A glutamate projects from a helix of L-dopachrome isomerase from Desulfatibacillum, marking one side of the site considered here. The site also takes in a second helix and the adjoining loops, and the binder is a nanobody. All structures and binding outcomes below are computed, not measured.

Target sequence: MPLIKIETNQAISEPARQGVMEKASAFVANLFGKTEQYVMVTLEPGKDMMFGATTGPTAQVTIKKIGLDAEKCSEYAKAVCDFLQQELDVPPDRVFAAFEDVNPKQLGWNGKTFG

Starting nanobody: QVQLQESGGGTVQPGGSLKLSCSAAPETFYRLHTVGWFRQAPGQEREFVAGISLVLDKTYYADSVKGRFTISRDNAMNAVYLQMNSVKAEDTAVYYCAAELRNPRGFRPEDFDYWGQGTQVTVSS

Predicted complex (target, then binder):
Amino acid sequence: MPLIKIETNQAISEPARQGVMEKASAFVANLFGKTEQYVMVTLEPGKDMMFGATTGPTAQVTIKKIGLDAEKCSEYAKAVCDFLQQELDVPPDRVFAAFEDVNPKQLGWNGKTFG
Amino acid sequence: QVQLQESGGGTVQPGGSLKLSCSAAPETFYRLHTVGWFRQAPGQEREFVAGISLVLDKTYYADSVKGRFTISRDNAMNAVYLQMNSVKAEDTAVYYCAAELRNPRGFRPEDFDYWGQGTQVTVSS
């Protein structure tokens, strides 16, 4: 059950946004070996962002997942960087990827928790 | 599974204009990242003409066509156009539409996975 939020200053044309979200959902599902059933994507293009005191292309990605393996986050961060470069032309050295392991008792869906 | 349809080719006089179209099914078009136009004259390799990122809304042109050709998109028609103005004899070629689902590494033919069948443009007096 992963949640991915992508914040970027890159503009994404309005007609292409659904396609980008679909690719992000499939990317995250594949990254964690999950189906897309409980994958949520939030896409926030065109944000006012600065990194390293410059306004060139940049992105922040937050991934929340039950049972996230902290030992694999370096691998996940590389995959996230590749995805953002391939989709949004954001260079890897201007990406923050933050990973949060979620307690299943603290994540609700359909009026219940997963724990 | 990406199928591209070119149209608009034909014969045009030097200095004239022609508009090429590349379309795909709606369920395919919204997933395309980049569409490019390439051309191939007899005995020559396929060469880049113009490209557009449908995701980033950026356009790219080969030096030989800058100022004469314009690439654009029409989301309602699920199409990309190449407006060819001030055409020259050297523009005579088969023009191919190509597409990629991701930001391509470059604008070489090998950077694009999906291709149309081509449309002939002939510049003659």
């Amino acid at each position: 059950m992963p949640l991915i939020k992508i914040e970027t200053n890159q503009a994404i044309s309005e007609p292409a946004r659904q396609g980008v979200m679909e690719k992000a959902s499939a990317f995250v599902a594949n990254l964690f070996g999950k189906t897309e059933q409980y994958v949520m994507v939030t896409l926030e293009p065109g944000k006012d962002m600065m990194f390293g005191a410059t306004t060139g292309p940049t992105a922040q990605v937050t991934i929340k997942k039950i049972g996230l393996d902290a030992e694999k986050c370096s691998e996940y961060a590389k995959a996230v960087c590749d995805f953002l470069q391939q989709e949004l032309d954001v260079p890897p050295d201007r990406v923050f990827a933050a990973f949060e392991d979620v307690n299943p008792k603290q994540l609700g869906w359909n009026g219940k928790t997963f724990g | 599974q990406v199928q591209l349809q070119e149209s608009g080719g034909g014969t045009v006089q030097p200095g004239g204009s022609l508009k090429l179209s590349c379309s795909a099914a709606p369920e395919t078009f919204y997933r395309l990242h980049t569409v490019g136009w390439f051309r191939q004259a007899p005995g020559q390799e396929r060469e880049f003409v113009a490209g557009i990122s449908l995701v980033l809304d950026k356009t790219y042109y080969a030096d030989s066509v800058k100022g004469r050709f314009t690439i654009s998109r029409d989301n309602a028609m699920n199409a990309v156009y190449l407006q060819m103005n001030s055409v020259k004899a050297e523009d005579t070629a088969v023009y191919y539409c190509a597409a990629e689902l991701r930001n391509p590494r470059g604008f070489r033919p090998e950077d694009f996975d999906y291709w149309g069948q081509g449309t002939q443009v002939t510049v003659s007096s």

Numbering runs sequentially along each chain, without an antibody scheme. Each design modifies the best one so far, called the incumbent.

## Design 1: Y30F

Does Y30F improve binding to the target? No, it is predicted to be a large regression. In CDR1, Tyr30 rests against the target's Gln18, Gly19 and Glu22 and hydrogen-bonds to Glu22. With phenylalanine, the nanobody cannot be placed reliably. Only a hydroxyl is removed, which suggests that Glu22 needs a polar partner.

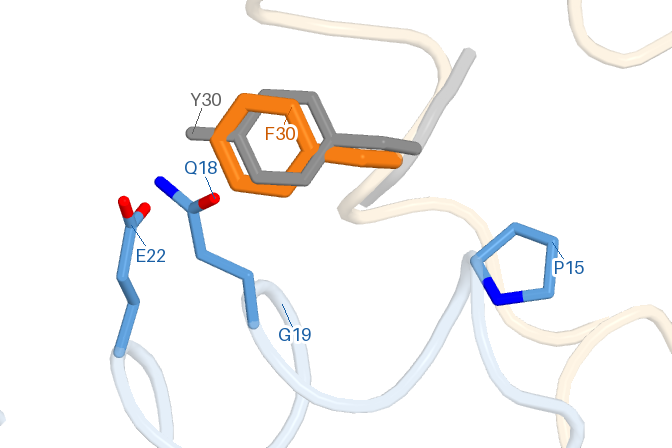
Y30F beside target Gln18, Gly19 and Glu22, with the old side chain gray, the new one orange and target residues blue. Here and below, any dashes link polar atoms that lie close in one sampled model; the text follows the consensus of the predictions, so the two can differ.

## Design 2: L54G and L101M

Do L54G and L101M improve binding, or are they a liability? They are a severe predicted liability. Leu54 in CDR2 and Leu101 in CDR3 make backbone hydrogen bonds to the target's Ser13 and Lys23, respectively. The variant yields no dependable pose. Glycine may loosen CDR2, but the two effects cannot be separated.

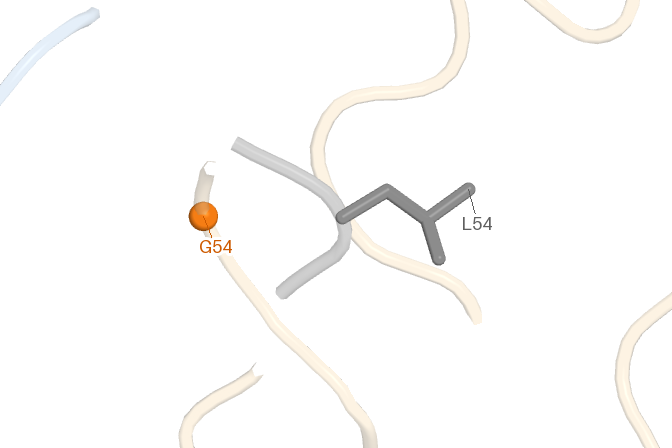
L54G, with the variant laid onto the earlier design's pose.

## Design 3: L56Y

Does the L56Y variant bind more tightly or more loosely than the incumbent? Far more loosely, by prediction. Leu56 in CDR2 makes a hydrophobic contact with the target's Leu88, while the tyrosine variant's placement is uncertain. Its hydroxyl may be costly to bury here.

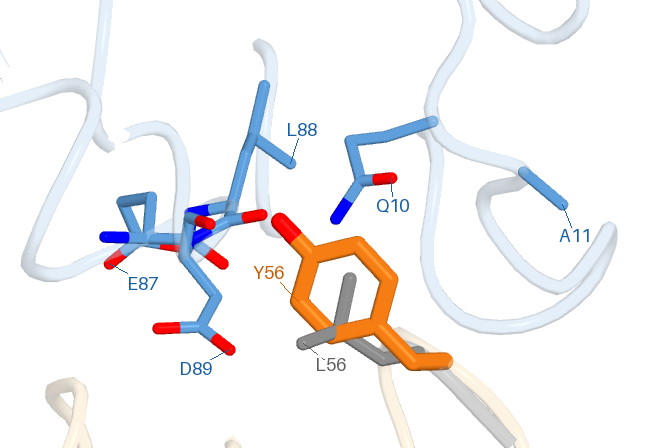
L56Y laid onto the earlier pose, near target Glu87, Leu88 and Asp89.

## Design 4: Y30R

Is Y30R harmful or helpful to the complex? Neither; the computed effect is roughly neutral, and the incumbent stays. Arginine keeps tyrosine's packing against the target's Gln18 and Glu22, loses Gly19, and turns the hydrogen bond to Glu22 into a salt bridge. Elsewhere, the binder's Asn103 loses its hydrogen bond to target Asp89, so gains and losses may cancel.

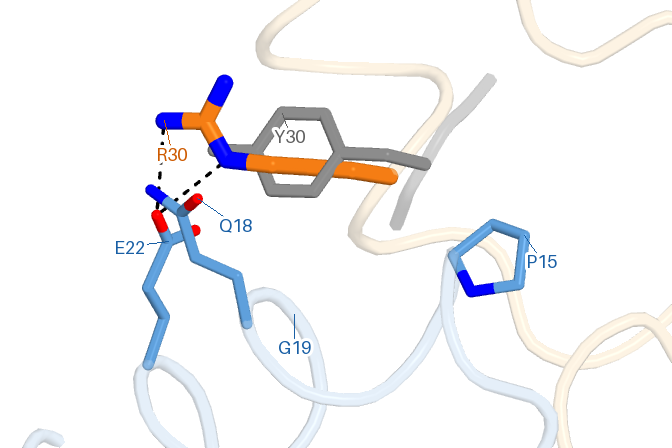
Y30R beside target Gln18, Gly19 and Glu22.

## Design 5: N103L

Does N103L compromise binding relative to the incumbent? No, predicted binding improves, and the substitution is carried forward. Like asparagine, leucine at this CDR3 position lies against the target's Gln86 and shares a backbone-to-backbone hydrogen bond with it. The hydrogen bond to target Asp89 gives way to packing. Even charged residues offer carbon surface, and covering it may be worth more than a bond that competes with water.

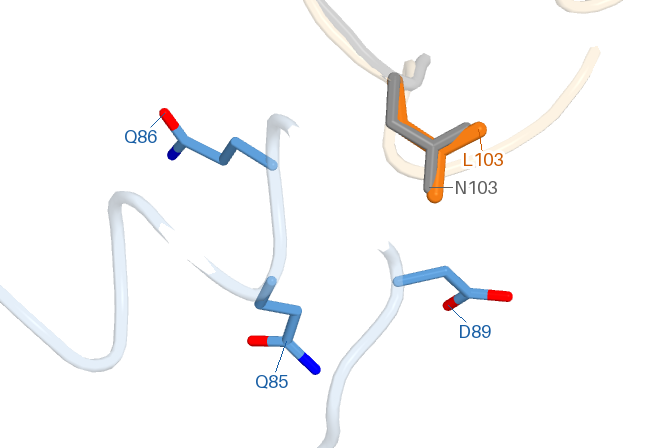
N103L beside target Gln85, Gln86 and Asp89.

## Design 6: Y30R and L101D

Is binding stronger or weaker with Y30R and L101D together? It is predicted to be stronger, and both join Leu103 in the incumbent. Arg30 again replaces tyrosine's hydrogen bond with a salt bridge to target Glu22, and the binder's Arg31 now forms one too. Asp101 keeps leucine's backbone bond to target Lys23. An acid near that lysine could be favorable, but this design cannot apportion the credit.

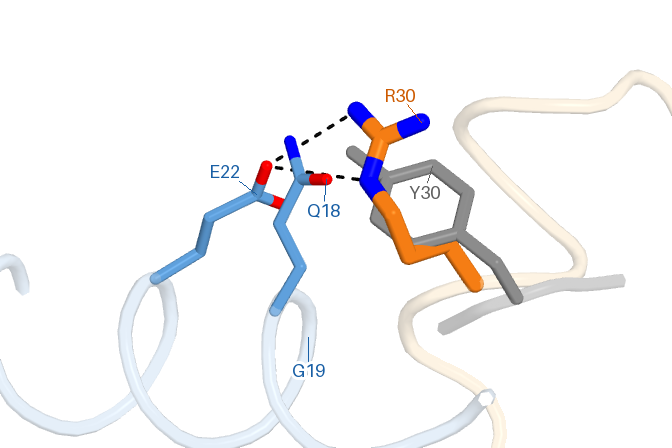
Y30R with target Gln18, Gly19 and Glu22.

## Design 7: L54F

Does L54F represent an improvement in binding? No, it is a modelled regression. Phenylalanine retains leucine's backbone hydrogen bond to target Ser13 and adds nothing new, so the contacts do not explain the loss.

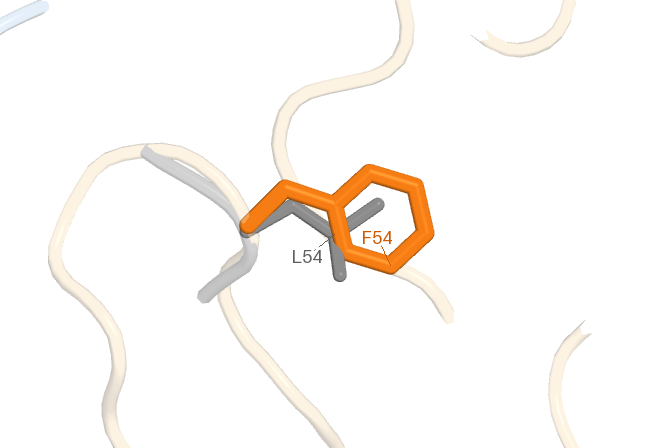
The L54F substitution in close-up.

## Design 8: L56F

Is L56F an asset or a liability? It improves predicted binding and enters the incumbent. Phenylalanine preserves the contact with target Leu88 and extends to Asp89. Meanwhile, the binder's Arg73 gains contact with target Pro15, and its Val55 loses contact with target Val20. The broader ring probably covers this patch better. The contrast with tyrosine points to the hydroxyl as the earlier problem, although the surrounding design has also changed.

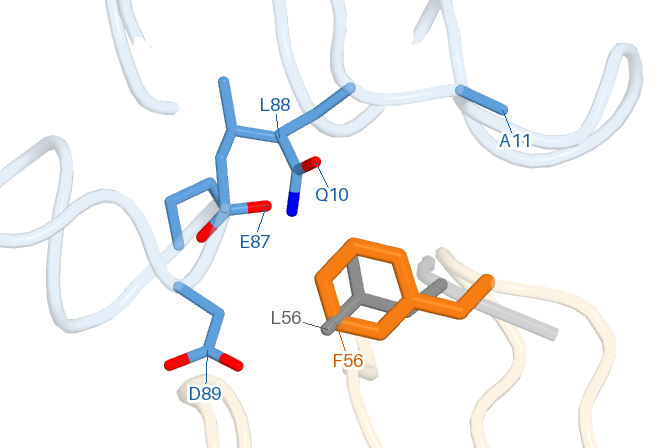
L56F near target Glu87, Leu88 and Asp89.

## Design 9: L54W and V55D

Do L54W and V55D tighten or loosen binding? They are expected to loosen it greatly. In the incumbent, Leu54 and Val55 both bond through their backbones to target Ser13, and Val55 now sits against target Ile12. No trustworthy arrangement emerges for the variant. A charge in valine's hydrophobic niche is a plausible cause, though tryptophan may contribute.

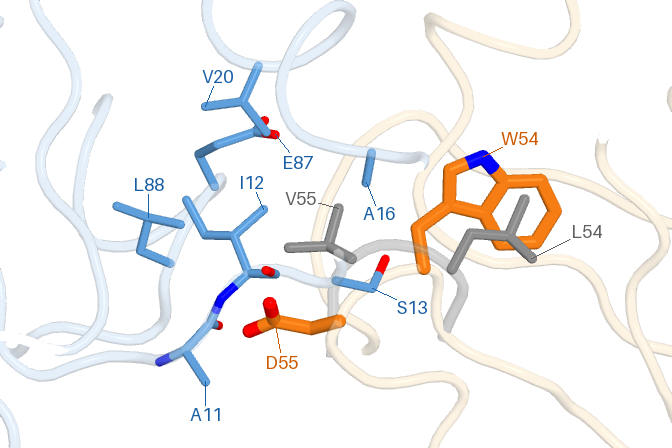
L54W and V55D laid onto the earlier pose, near target Ile12, Ser13, Ala16 and Val20.

## Design 10: R31Y

Does R31Y help or harm the complex? It is predicted to harm it. Tyrosine keeps the backbone bond to target Lys23 and lies against Glu22 and Lys23, but arginine's salt bridge to Glu22 is gone. The added packing apparently cannot replace the charge pair.

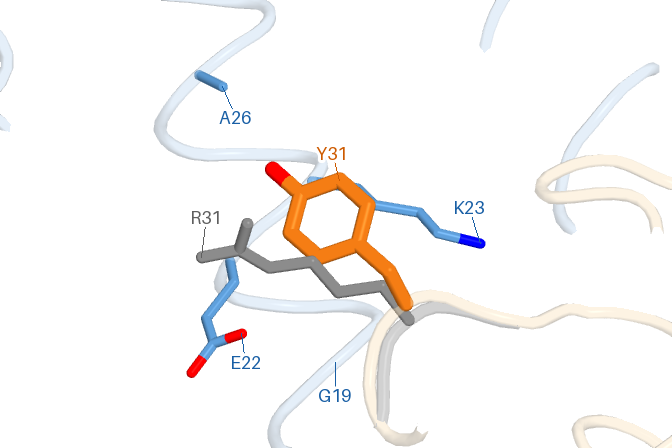
R31Y beside target Gly19, Glu22, Lys23 and Ala26.

## Design 11: V55S

Does V55S compromise binding? Yes, the computed loss is large. Serine preserves the backbone-to-backbone bond with target Ser13 but loses valine's contact with Ile12. As the only substitution, it suggests that the nonpolar side chain matters in its own right.

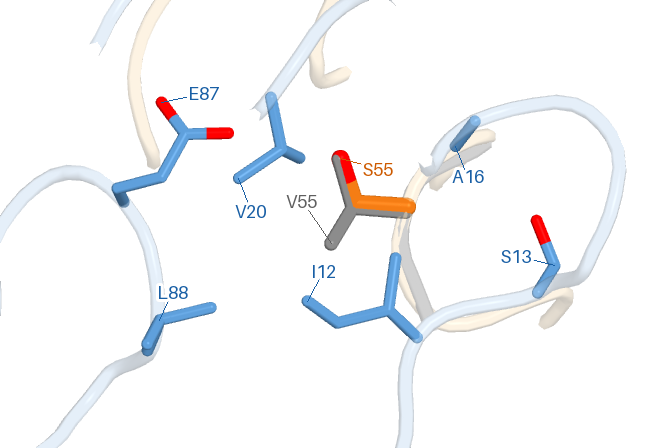
V55S near target Ile12, Ser13, Ala16 and Val20.

## Design 12: L54H

Which word fits binding with L54H, stronger or weaker? Weaker, in the prediction. Histidine keeps the backbone bond to target Ser13 and adds packing against Pro15 and Ala16. However, Arg73 in the binder's framework loses both its hydrogen bond to Ser13 and its contact with Pro15. The new contacts may come at this neighbor's expense.

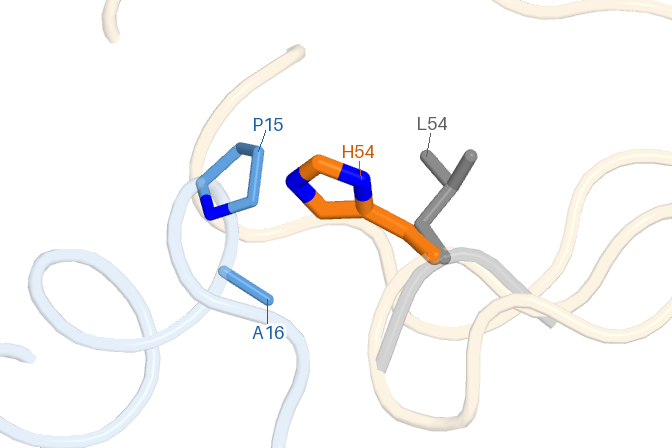
L54H beside target Pro15 and Ala16.

## Design 13: R30E and V55G

Are R30E and V55G an improvement? No, they bring a steep predicted regression. The incumbent's Arg30 pairs with target Glu22 and its Val55 touches target Ile12, whereas the variant has no reliable pose to inspect. Charge repulsion and lost hydrophobic packing could both be responsible.

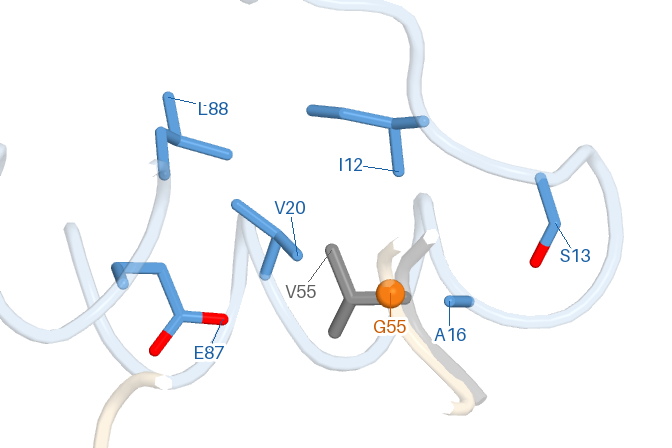
V55G laid onto the earlier pose, near target Ile12, Ser13, Ala16 and Val20.

## Design 14: R30Y

Does the reversion R30Y benefit binding, or is it a liability? It is a major liability in the modelled complex. Tyrosine still touches target Gln18, but the salt bridge to Glu22 disappears and the original hydrogen bond does not return. Arginine and tyrosine perform about equally in the starting design, so a residue's value appears to depend on the substitutions around it.

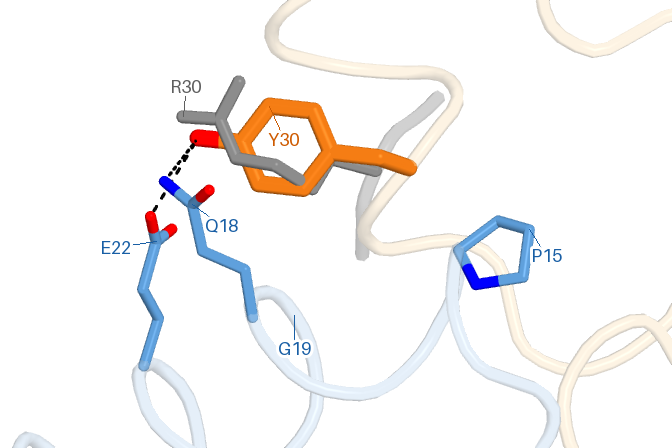
R30Y beside target Gln18, Gly19 and Glu22.

## Design 15: K58R

Does the K58R variant hold the target more tightly or more loosely? Neither; it is expected to bind about as well, and the incumbent keeps lysine. Neither residue at this CDR2 position makes a persistent contact with the target.

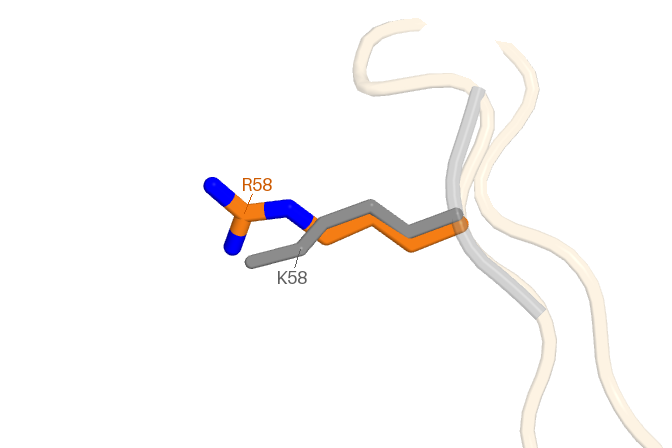
The K58R substitution in close-up.

## Design 16: R30D

Is R30D helpful or harmful to the complex? It is predicted to be very harmful. Arginine's contact with target Gln18 and its salt bridge to Glu22 are lost, and aspartate puts a negative charge close to that glutamate. Attraction probably turns into repulsion.

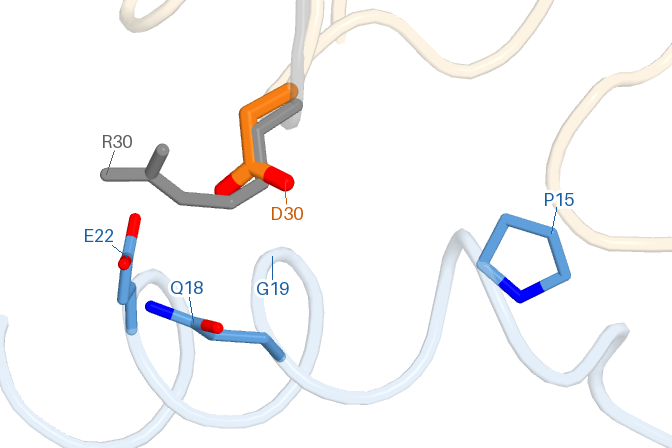
R30D beside target Gln18, Gly19 and Glu22.

## What the predictions favor

The best overall is Design 8, which carries Y30R, L56F, L101D and N103L. Its predicted binding is far better than the starting nanobody's, though its interface is modelled with only moderate confidence.

Final sequence: QVQLQESGGGTVQPGGSLKLSCSAAPETFRRLHTVGWFRQAPGQEREFVAGISLVFDKTYYADSVKGRFTISRDNAMNAVYLQMNSVKAEDTAVYYCAAEDRLPRGFRPEDFDYWGQGTQVTVSS

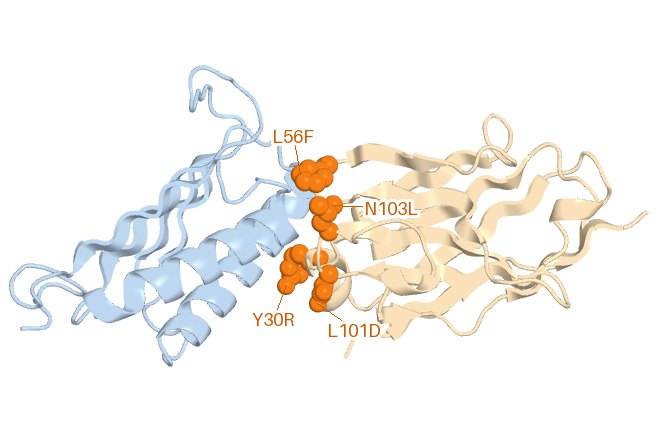
The whole final complex, with the target pale blue, the binder pale orange and the side chains that differ from the start as orange spheres.

In CDR1, the predictions favor arginines at positions 30 and 31, both paired with target Glu22. In CDR2, they favor nonpolar side chains: leucine at 54, valine at 55 against target Ile12, and phenylalanine at 56 over target Leu88 and Asp89. In CDR3, they favor leucine at 103, also against Asp89, while the binder's Asp101 is compatible but never tested alone. Backbone hydrogen bonds to the target's Ser13, Lys23 and Gln86 accompany these side-chain contacts.

The predictions argue against an acid at binder position 30, tyrosine in place of either arginine in the final design, a polar residue at 55, tyrosine at 56 and aromatic rings at 54.